# Substitutions in a nanobody against a heavy-metal-associated domain-containing protein

The target is a heavy-metal-associated domain-containing protein from Bacteroidota.

Target sequence: MDDSNFDHILVFKTNINTKDDVKKVGATLGSQREIVQWNVDLYDVDRVLRIVSYDIKHQQIIDLLQGMGYACSELK

Starting nanobody, numbered sequentially: QLQLVESGGGLVQAGGSLRLSCTASGSTDIIGWFRQGPGKEREFVAVILDGDVFTYYVDSVKGRFTISRDNAKNTLYLQMNSLKSEDTAVYYCAAKRKSSPRKQYWGKGTRVTVSS

The two are predicted to dock like this:
Amino acid sequence: MDDSNFDHILVFKTNINTKDDVKKVGATLGSQREIVQWNVDLYDVDRVLRIVSYDIKHQQIIDLLQGMGYACSELK
Amino acid sequence: QLQLVESGGGLVQAGGSLRLSCTASGSTDIIGWFRQGPGKEREFVAVILDGDVFTYYVDSVKGRFTISRDNAKNTLYLQMNSLKSEDTAVYYCAAKRKSSPRKQYWGKGTRVTVSS
């Protein structure tokens, strides 16, 4: 396992807007064995989603959120 | 360029405490700690993002180490409690900036030795 950098920290801009949205997204994220930790910053203008994972890639998260009807892109 | 300068390392008895500091020469997006023990690969220890809201720790230090920062001073801290001999390592501050998303910056490290 390559622990020599921050590659396990994934950060996204989203349109997740309400606590109910966070609850729906959280149910899907929580079902993913590969996701160690996550949060959504509803106070950030970009509605930033942060994910800790060693195995999941940005595109997988993007696909999950888009499948639920949320915009999601890599922040950077 | 971003400069990171660690301090606070030293010799401490097992069960003791130590606080490391890292001063950054500018703003950071992601900042955290790595360590390299004798004969081991460098490993992630802890990270903090966007103030104090999002933190994450490697399992071996959870409940014993606390990462924090003072944004007014551009300073990152690692409070290390209940130290064990396996915590002996050179501790490195590391950071990424939004302006250079692929570049990870490193300090020179500060040595922590935990004696039995």

All structures and outcomes described here are computational predictions of the interface, not measurements.

## 1. Val53Ala

Val53Ala, in the nanobody's CDR2 loop, leaves predicted affinity essentially unchanged. The valine only grazes target Asn39 and the alanine makes no lasting contact, so there seems to be little to lose. The starting design remains the baseline.

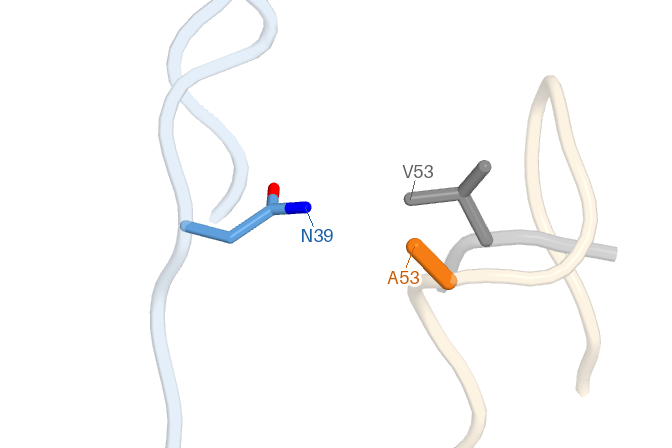
Val53Ala beside target Asn39, with the old side chain in gray, the new one in orange and target residues in blue. In every panel, a dashed line is a polar contact in that particular model; the text follows the consensus of the predictions, so the two can differ.

## 2. Lys96Asp

The CDR3 charge reversal Lys96Asp ranks level with the baseline and is not kept. Both side chains rest against target Phe6, a contact that apparently needs no positive charge. Binder Pro101 leaves target Lys76, and binder Gln104 loses its hydrogen bond to the Phe6 backbone, without evident net cost.

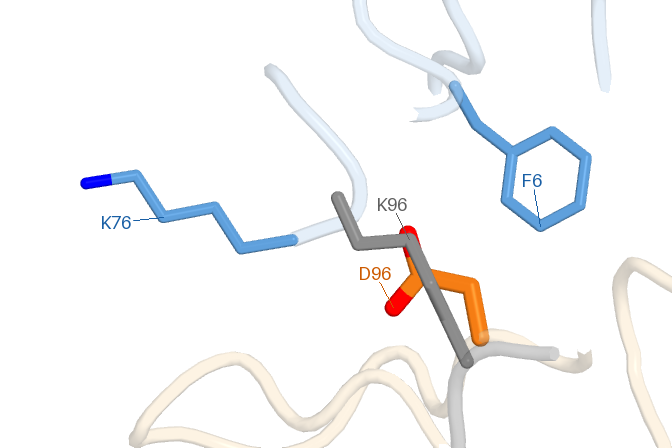
Lys96Asp with target Phe6 and Lys76.

## 3. Thr55Tyr

With Thr55Tyr, the nanobody is about as likely to bind, by the model, and the baseline stands. Either residue makes a backbone hydrogen bond with target Gln37, which may explain why the side chain matters little. A new contact between binder Lys98 and target Leu75 brings no clear advantage.

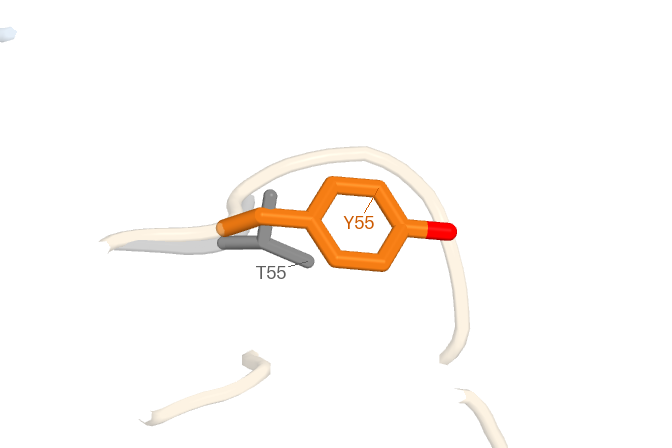
Thr55Tyr, with no target residue near enough to be drawn.

## 4. Gly32Asp/Phe54Asn/Tyr56Phe

Gly32Asp/Phe54Asn/Tyr56Phe comes out far behind in the prediction and is discarded. In the baseline, binder Phe54 lies against target Trp38, Asn39, Arg50 and Val52, binder Tyr56 meets target His8, Val36 and Val52, and binder Gly32 just reaches target Phe6.

The variant cannot be placed reliably on the target. Losing the ring at 54 or putting a charge near Phe6 could be responsible, but the trial separates none of the substitutions.

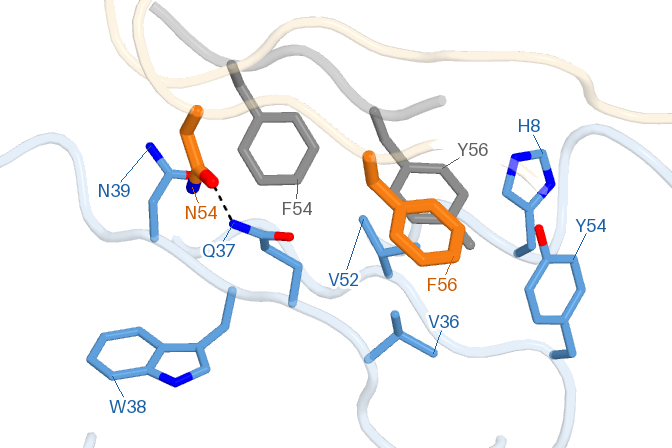
Phe54Asn/Tyr56Phe among target residues including His8, Trp38, Asn39 and Val52.

## 5. Phe54Leu

Predicted affinity holds steady with Phe54Leu, which is not adopted. Leucine keeps target Trp38 and adds Gln37, but gives up Asn39, Arg50 and Val52.

The surroundings adjust. The salt bridge to target Arg50 passes from binder Asp50 to Asp29, Asp50 gains a backbone hydrogen bond with target Asn39, and binder Ile30 reaches target Ile9. These gains may compensate for the smaller hydrophobic side chain.

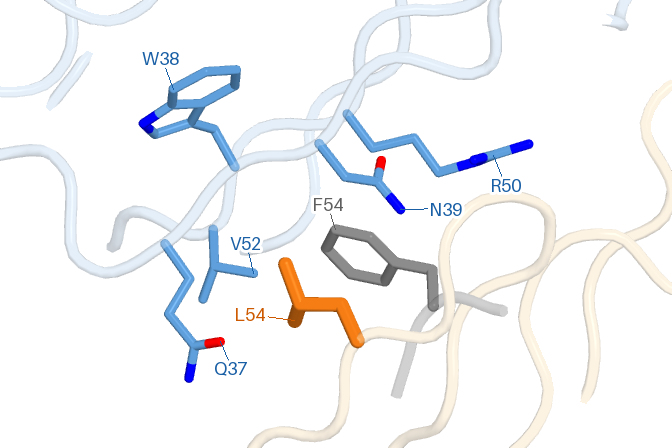
Phe54Leu with target Gln37, Trp38, Asn39, Arg50 and Val52.

## 6. Leu49Val/Tyr56Val/Ala94Ser

Leu49Val/Tyr56Val/Ala94Ser is expected to be a weaker binder and is set aside. Binder Val49 preserves the contacts with target Ile9 and Arg50, whereas Val56 loses target His8 and Val36, keeping only Val52. At the base of CDR3, Ser94 scarcely meets the target Phe6 that alanine lay against, and binder Gln104 loses its hydrogen bond. Looser packing at either 56 or 94 could account for the decline.

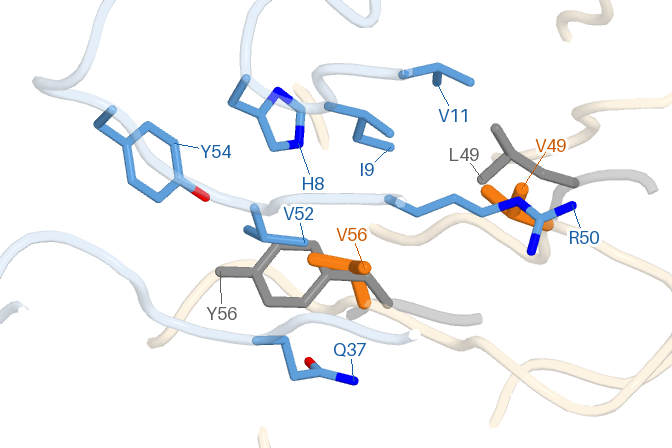
Leu49Val/Tyr56Val with target residues including His8, Ile9, Arg50 and Val52.

## 7. Leu49Ile

Leu49Ile makes no appreciable difference to the ranking, so leucine stays. Isoleucine, which branches closer to the backbone, retains target Arg50 but loses Ile9. That contact therefore appears dispensable at this CDR2 position.

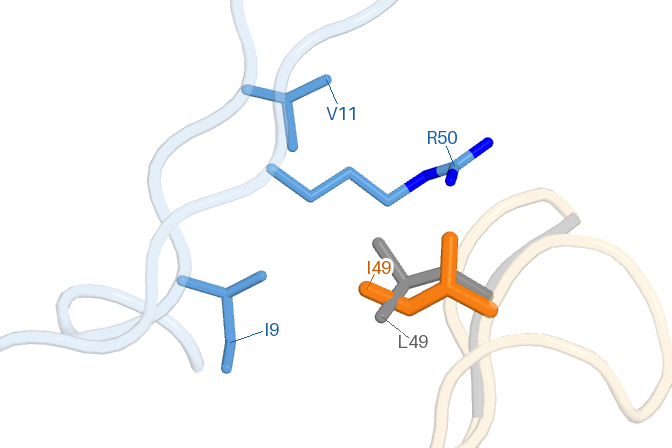
Leu49Ile near target Ile9, Val11 and Arg50.

## 8. Tyr56Val

Predicted affinity falls with Tyr56Val alone, and the baseline is retained. The short side chain again reaches target Val52 but not His8 or Val36, and a new hydrogen bond from binder Asp50 to target Asn39 does not make up the difference. The ring's reach probably matters, and its loss could suffice to explain trial 6.

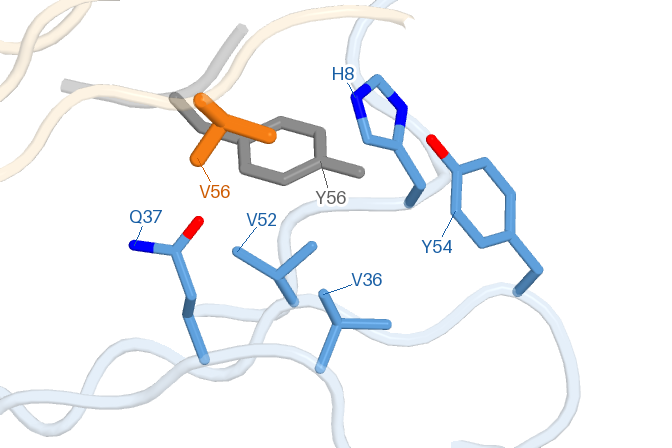
Tyr56Val with target His8, Val36, Gln37, Val52 and Tyr54.

## 9. Phe54His/Thr55His/Lys96Gln

Phe54His/Thr55His/Lys96Gln ranks far worse and is dropped. The original residues engage, respectively, the target's patch around Trp38, its Gln37 and its Phe6, while the variant has no dependable bound arrangement. Histidine may be too polar for the site Phe54 occupies. Earlier tolerance at 55 and 96 supports that reading without proving it.

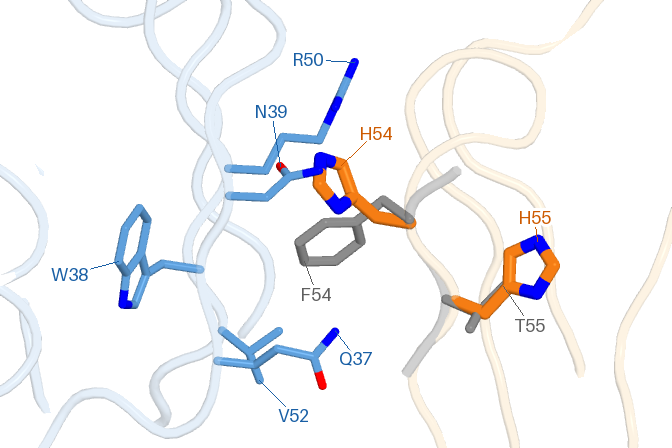
Phe54His/Thr55His laid onto the baseline pose, beside target Gln37, Trp38, Asn39, Arg50 and Val52.

## 10. Lys98Tyr

With Lys98Tyr in CDR3, predicted affinity rises sharply, and the variant becomes the baseline. Lysine has no stable partner, whereas tyrosine settles against target Val11, Leu75 and Lys76. A broad ring suits these aliphatic side chains, including the hydrocarbon stem of Lys76. The added packing apparently far outweighs the loss of binder Pro101's contact with that lysine.

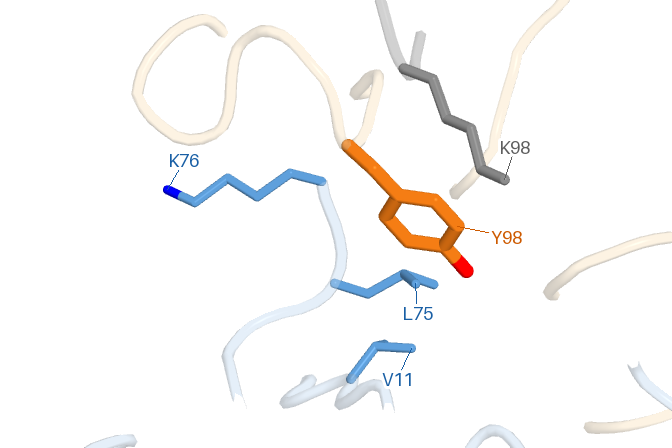
Lys98Tyr with target Val11, Leu75 and Lys76.

## 11. Tyr56Asn/Ala94Gly/Arg102Lys

Tyr56Asn/Ala94Gly/Arg102Lys is much less likely to bind, by the model, and is not carried forward. Binder Asn56 hydrogen-bonds to target His8 and Gln37 and still touches Val52, but no longer packs against His8 or Val36. Binder Gly94 hardly reaches target Phe6, and the hydrogen bond from binder Gln104 disappears. Neither residue at 102 has a steady contact. The new polar bonds seem a poor exchange for the lost packing, although no substitution is isolated.

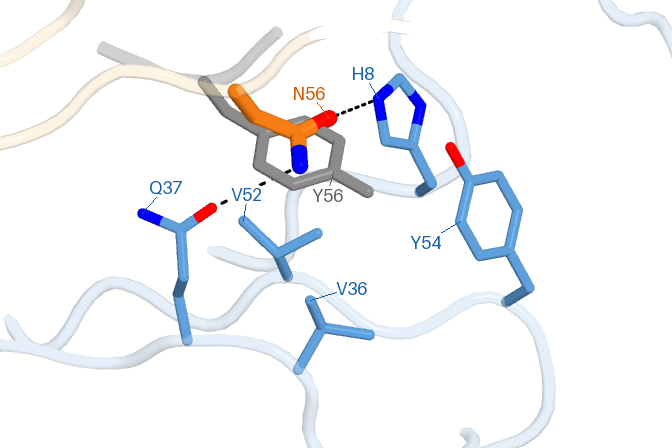
Tyr56Asn with target His8, Val36, Gln37, Val52 and Tyr54.

## 12. Ala94Phe

Ala94Phe falls far behind in the prediction, so alanine remains. Its methyl group sits directly against target Phe6, and with phenylalanine no credible complex emerges. The larger ring probably takes up space that Phe6 needs.

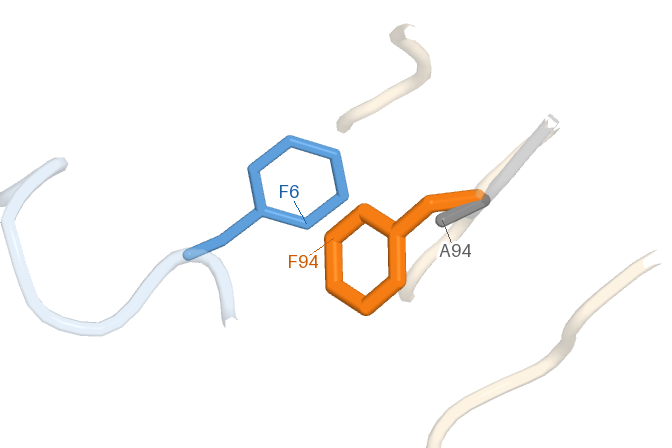
Ala94Phe laid onto the baseline pose, next to target Phe6.

## 13. Phe54Tyr

Phe54Tyr lowers predicted affinity steeply and is rejected. Phenylalanine here touches target Gln37, Trp38, Asn39, Arg50 and Val52, of which tyrosine keeps only Asn39. Binder Asp50 also comes close to the like-charged target Asp41, while binder Tyr98 gains contact with target Val48 and a hydrogen bond to target Arg50. The added hydroxyl may fit poorly enough to shift the interface, consistent with leucine being tolerated where the variants carrying asparagine or histidine are not.

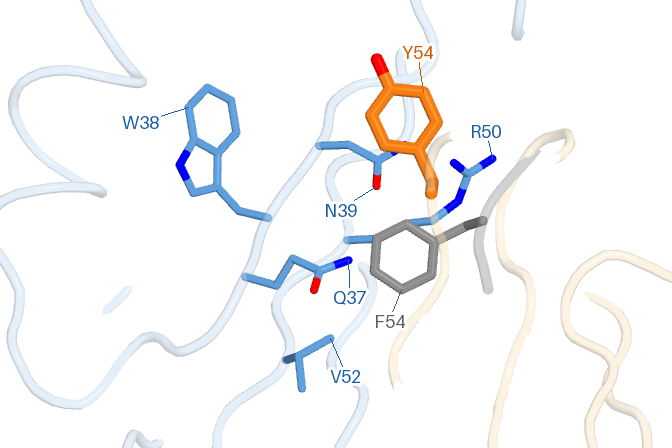
Phe54Tyr with target Gln37, Trp38, Asn39, Arg50 and Val52.

## 14. Lys96Arg

Lys96Arg comes out ahead in the prediction and joins Lys98Tyr in the baseline. By this stage, binder Lys96 forms a salt bridge with target Asp7. Arginine keeps that bridge and also lies against target Phe6, plausibly because its longer side chain and flat guanidinium group can serve both neighbours at once.

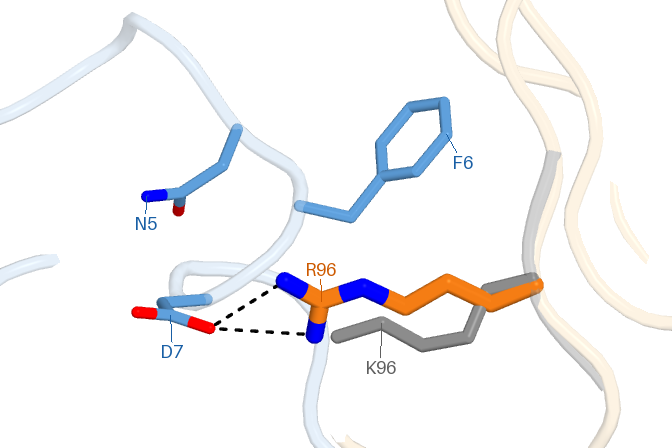
Lys96Arg with target Asn5, Phe6 and Asp7.

## 15. Leu49Val/Val53Ala/Ser100Asn

Leu49Val/Val53Ala/Ser100Asn is expected to be a stronger binder, and all three substitutions enter the baseline. Binder Val49 keeps target Arg50 but releases Ile9. Where binder Val53 only brushes target Asn39, Asp41 and Arg50, Ala53 forms a backbone hydrogen bond with Asn39. Position 100 has no persistent contact before or after.

Smaller side chains may let CDR2 approach the target strand more closely. However, Val53Ala alone is neutral in trial 1, so the gain can be assigned only to the combination.

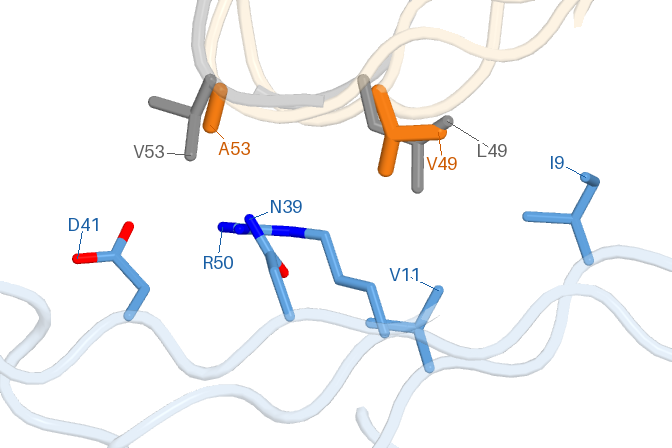
Leu49Val/Val53Ala with target Ile9, Val11, Asn39, Asp41 and Arg50.

## 16. Arg96His

Arg96His ranks much worse, and arginine stays. The shorter, mostly uncharged histidine loses the salt bridge to target Asp7 and only skims Phe6. A bridge from binder Arg102 to target Glu74 also disappears. Since aspartate at 96 is tolerated in the starting design, the cost probably reflects interactions that have formed since then.

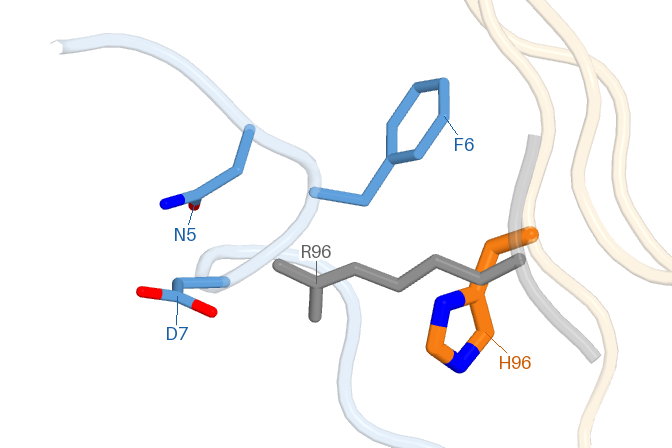
Arg96His with target Asn5, Phe6 and Asp7.

## 17. Gln104Leu

Predicted affinity drops with Gln104Leu, near the end of CDR3, and the substitution is not kept. Leucine still touches target Asn5 and Phe6, but its side chain cannot hydrogen-bond to the Phe6 backbone. The salt bridges of binder Arg96 and Arg102 are lost too, and binder Tyr56 trades target Gln37 for target Tyr54. The glutamine amide may help position CDR3 in this baseline, even though its bond is expendable in trial 2.

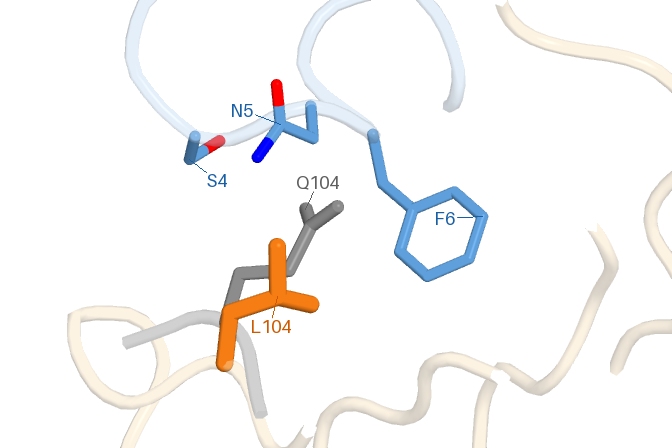
Gln104Leu with target Ser4, Asn5 and Phe6.

## 18. Tyr56Phe

Tyr56Phe finishes about even in the prediction, leaving the baseline unchanged. Both rings contact target His8, Val36, Gln37 and Val52. Set beside Tyr56Val, this suggests that the ring does the work and the hydroxyl adds little.

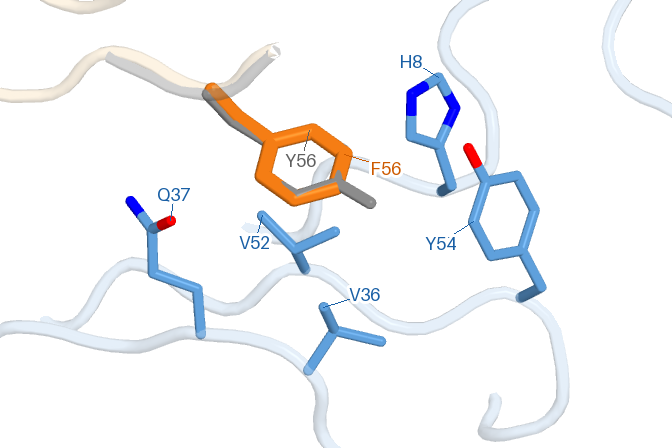
Tyr56Phe with target His8, Val36, Gln37, Val52 and Tyr54.

## 19. Tyr98Arg

By the model, Tyr98Arg is far less likely to bind, so tyrosine is retained. Arginine keeps target Leu75 and Lys76 and adds a salt bridge with Asp46, but loses Val11. Elsewhere, binder Ala53 loses its bond to target Asn39 and binder Tyr56 leaves target Gln37, while binder Ile30 gains target Ile9. As with the original lysine, a flexible, charged side chain seems ill suited to this largely hydrophobic patch.

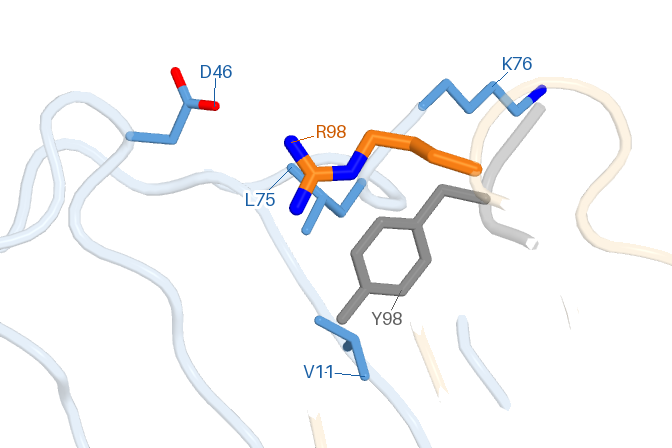
Tyr98Arg with target Val11, Asp46, Leu75 and Lys76.

## The resulting design and the target's preferences

The best design, from trial 15, carries Leu49Val/Val53Ala/Lys96Arg/Lys98Tyr/Ser100Asn. It ranks far better than the starting nanobody, and its interface is predicted with confidence.

Final sequence: QLQLVESGGGLVQAGGSLRLSCTASGSTDIIGWFRQGPGKEREFVAVIVDGDAFTYYVDSVKGRFTISRDNAKNTLYLQMNSLKSEDTAVYYCAARRYSNPRKQYWGKGTRVTVSS

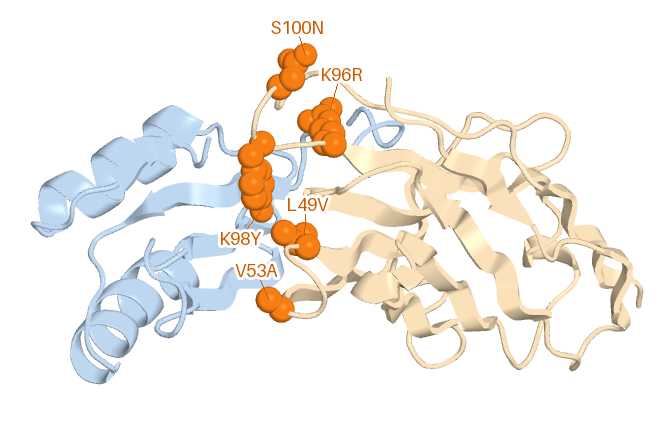
The final complex, with the target in pale blue, the binder in pale orange and side chains that differ from the start as orange spheres.

The predictions favor a binder that surrounds Phe6 in the target's N-terminal loop, here using Ile30, Phe34, Phe44, Val47 and a small Ala94. Along the same loop, they prefer arginine at binder position 96, paired with target Asp7, and a hydrogen-bonding glutamine at 104.

On the target's strands, they favor a nonpolar side chain at binder position 54, phenylalanine or leucine, and an aromatic ring at 56. Binder residues 53 and 55 supply backbone hydrogen bonds, Asp50 pairs with target Arg50, and smaller residues at 49 and 53 fit the best combination. The largest predicted gain comes from tyrosine at 98, covering target Val11, Leu75 and Lys76.

The predictions disfavor bulk at 94, polar groups at 54, short side chains at 56 and a positive charge in place of the ring at 98. Once the CDR3 salt bridges have formed, they also penalize histidine at 96 and leucine at 104.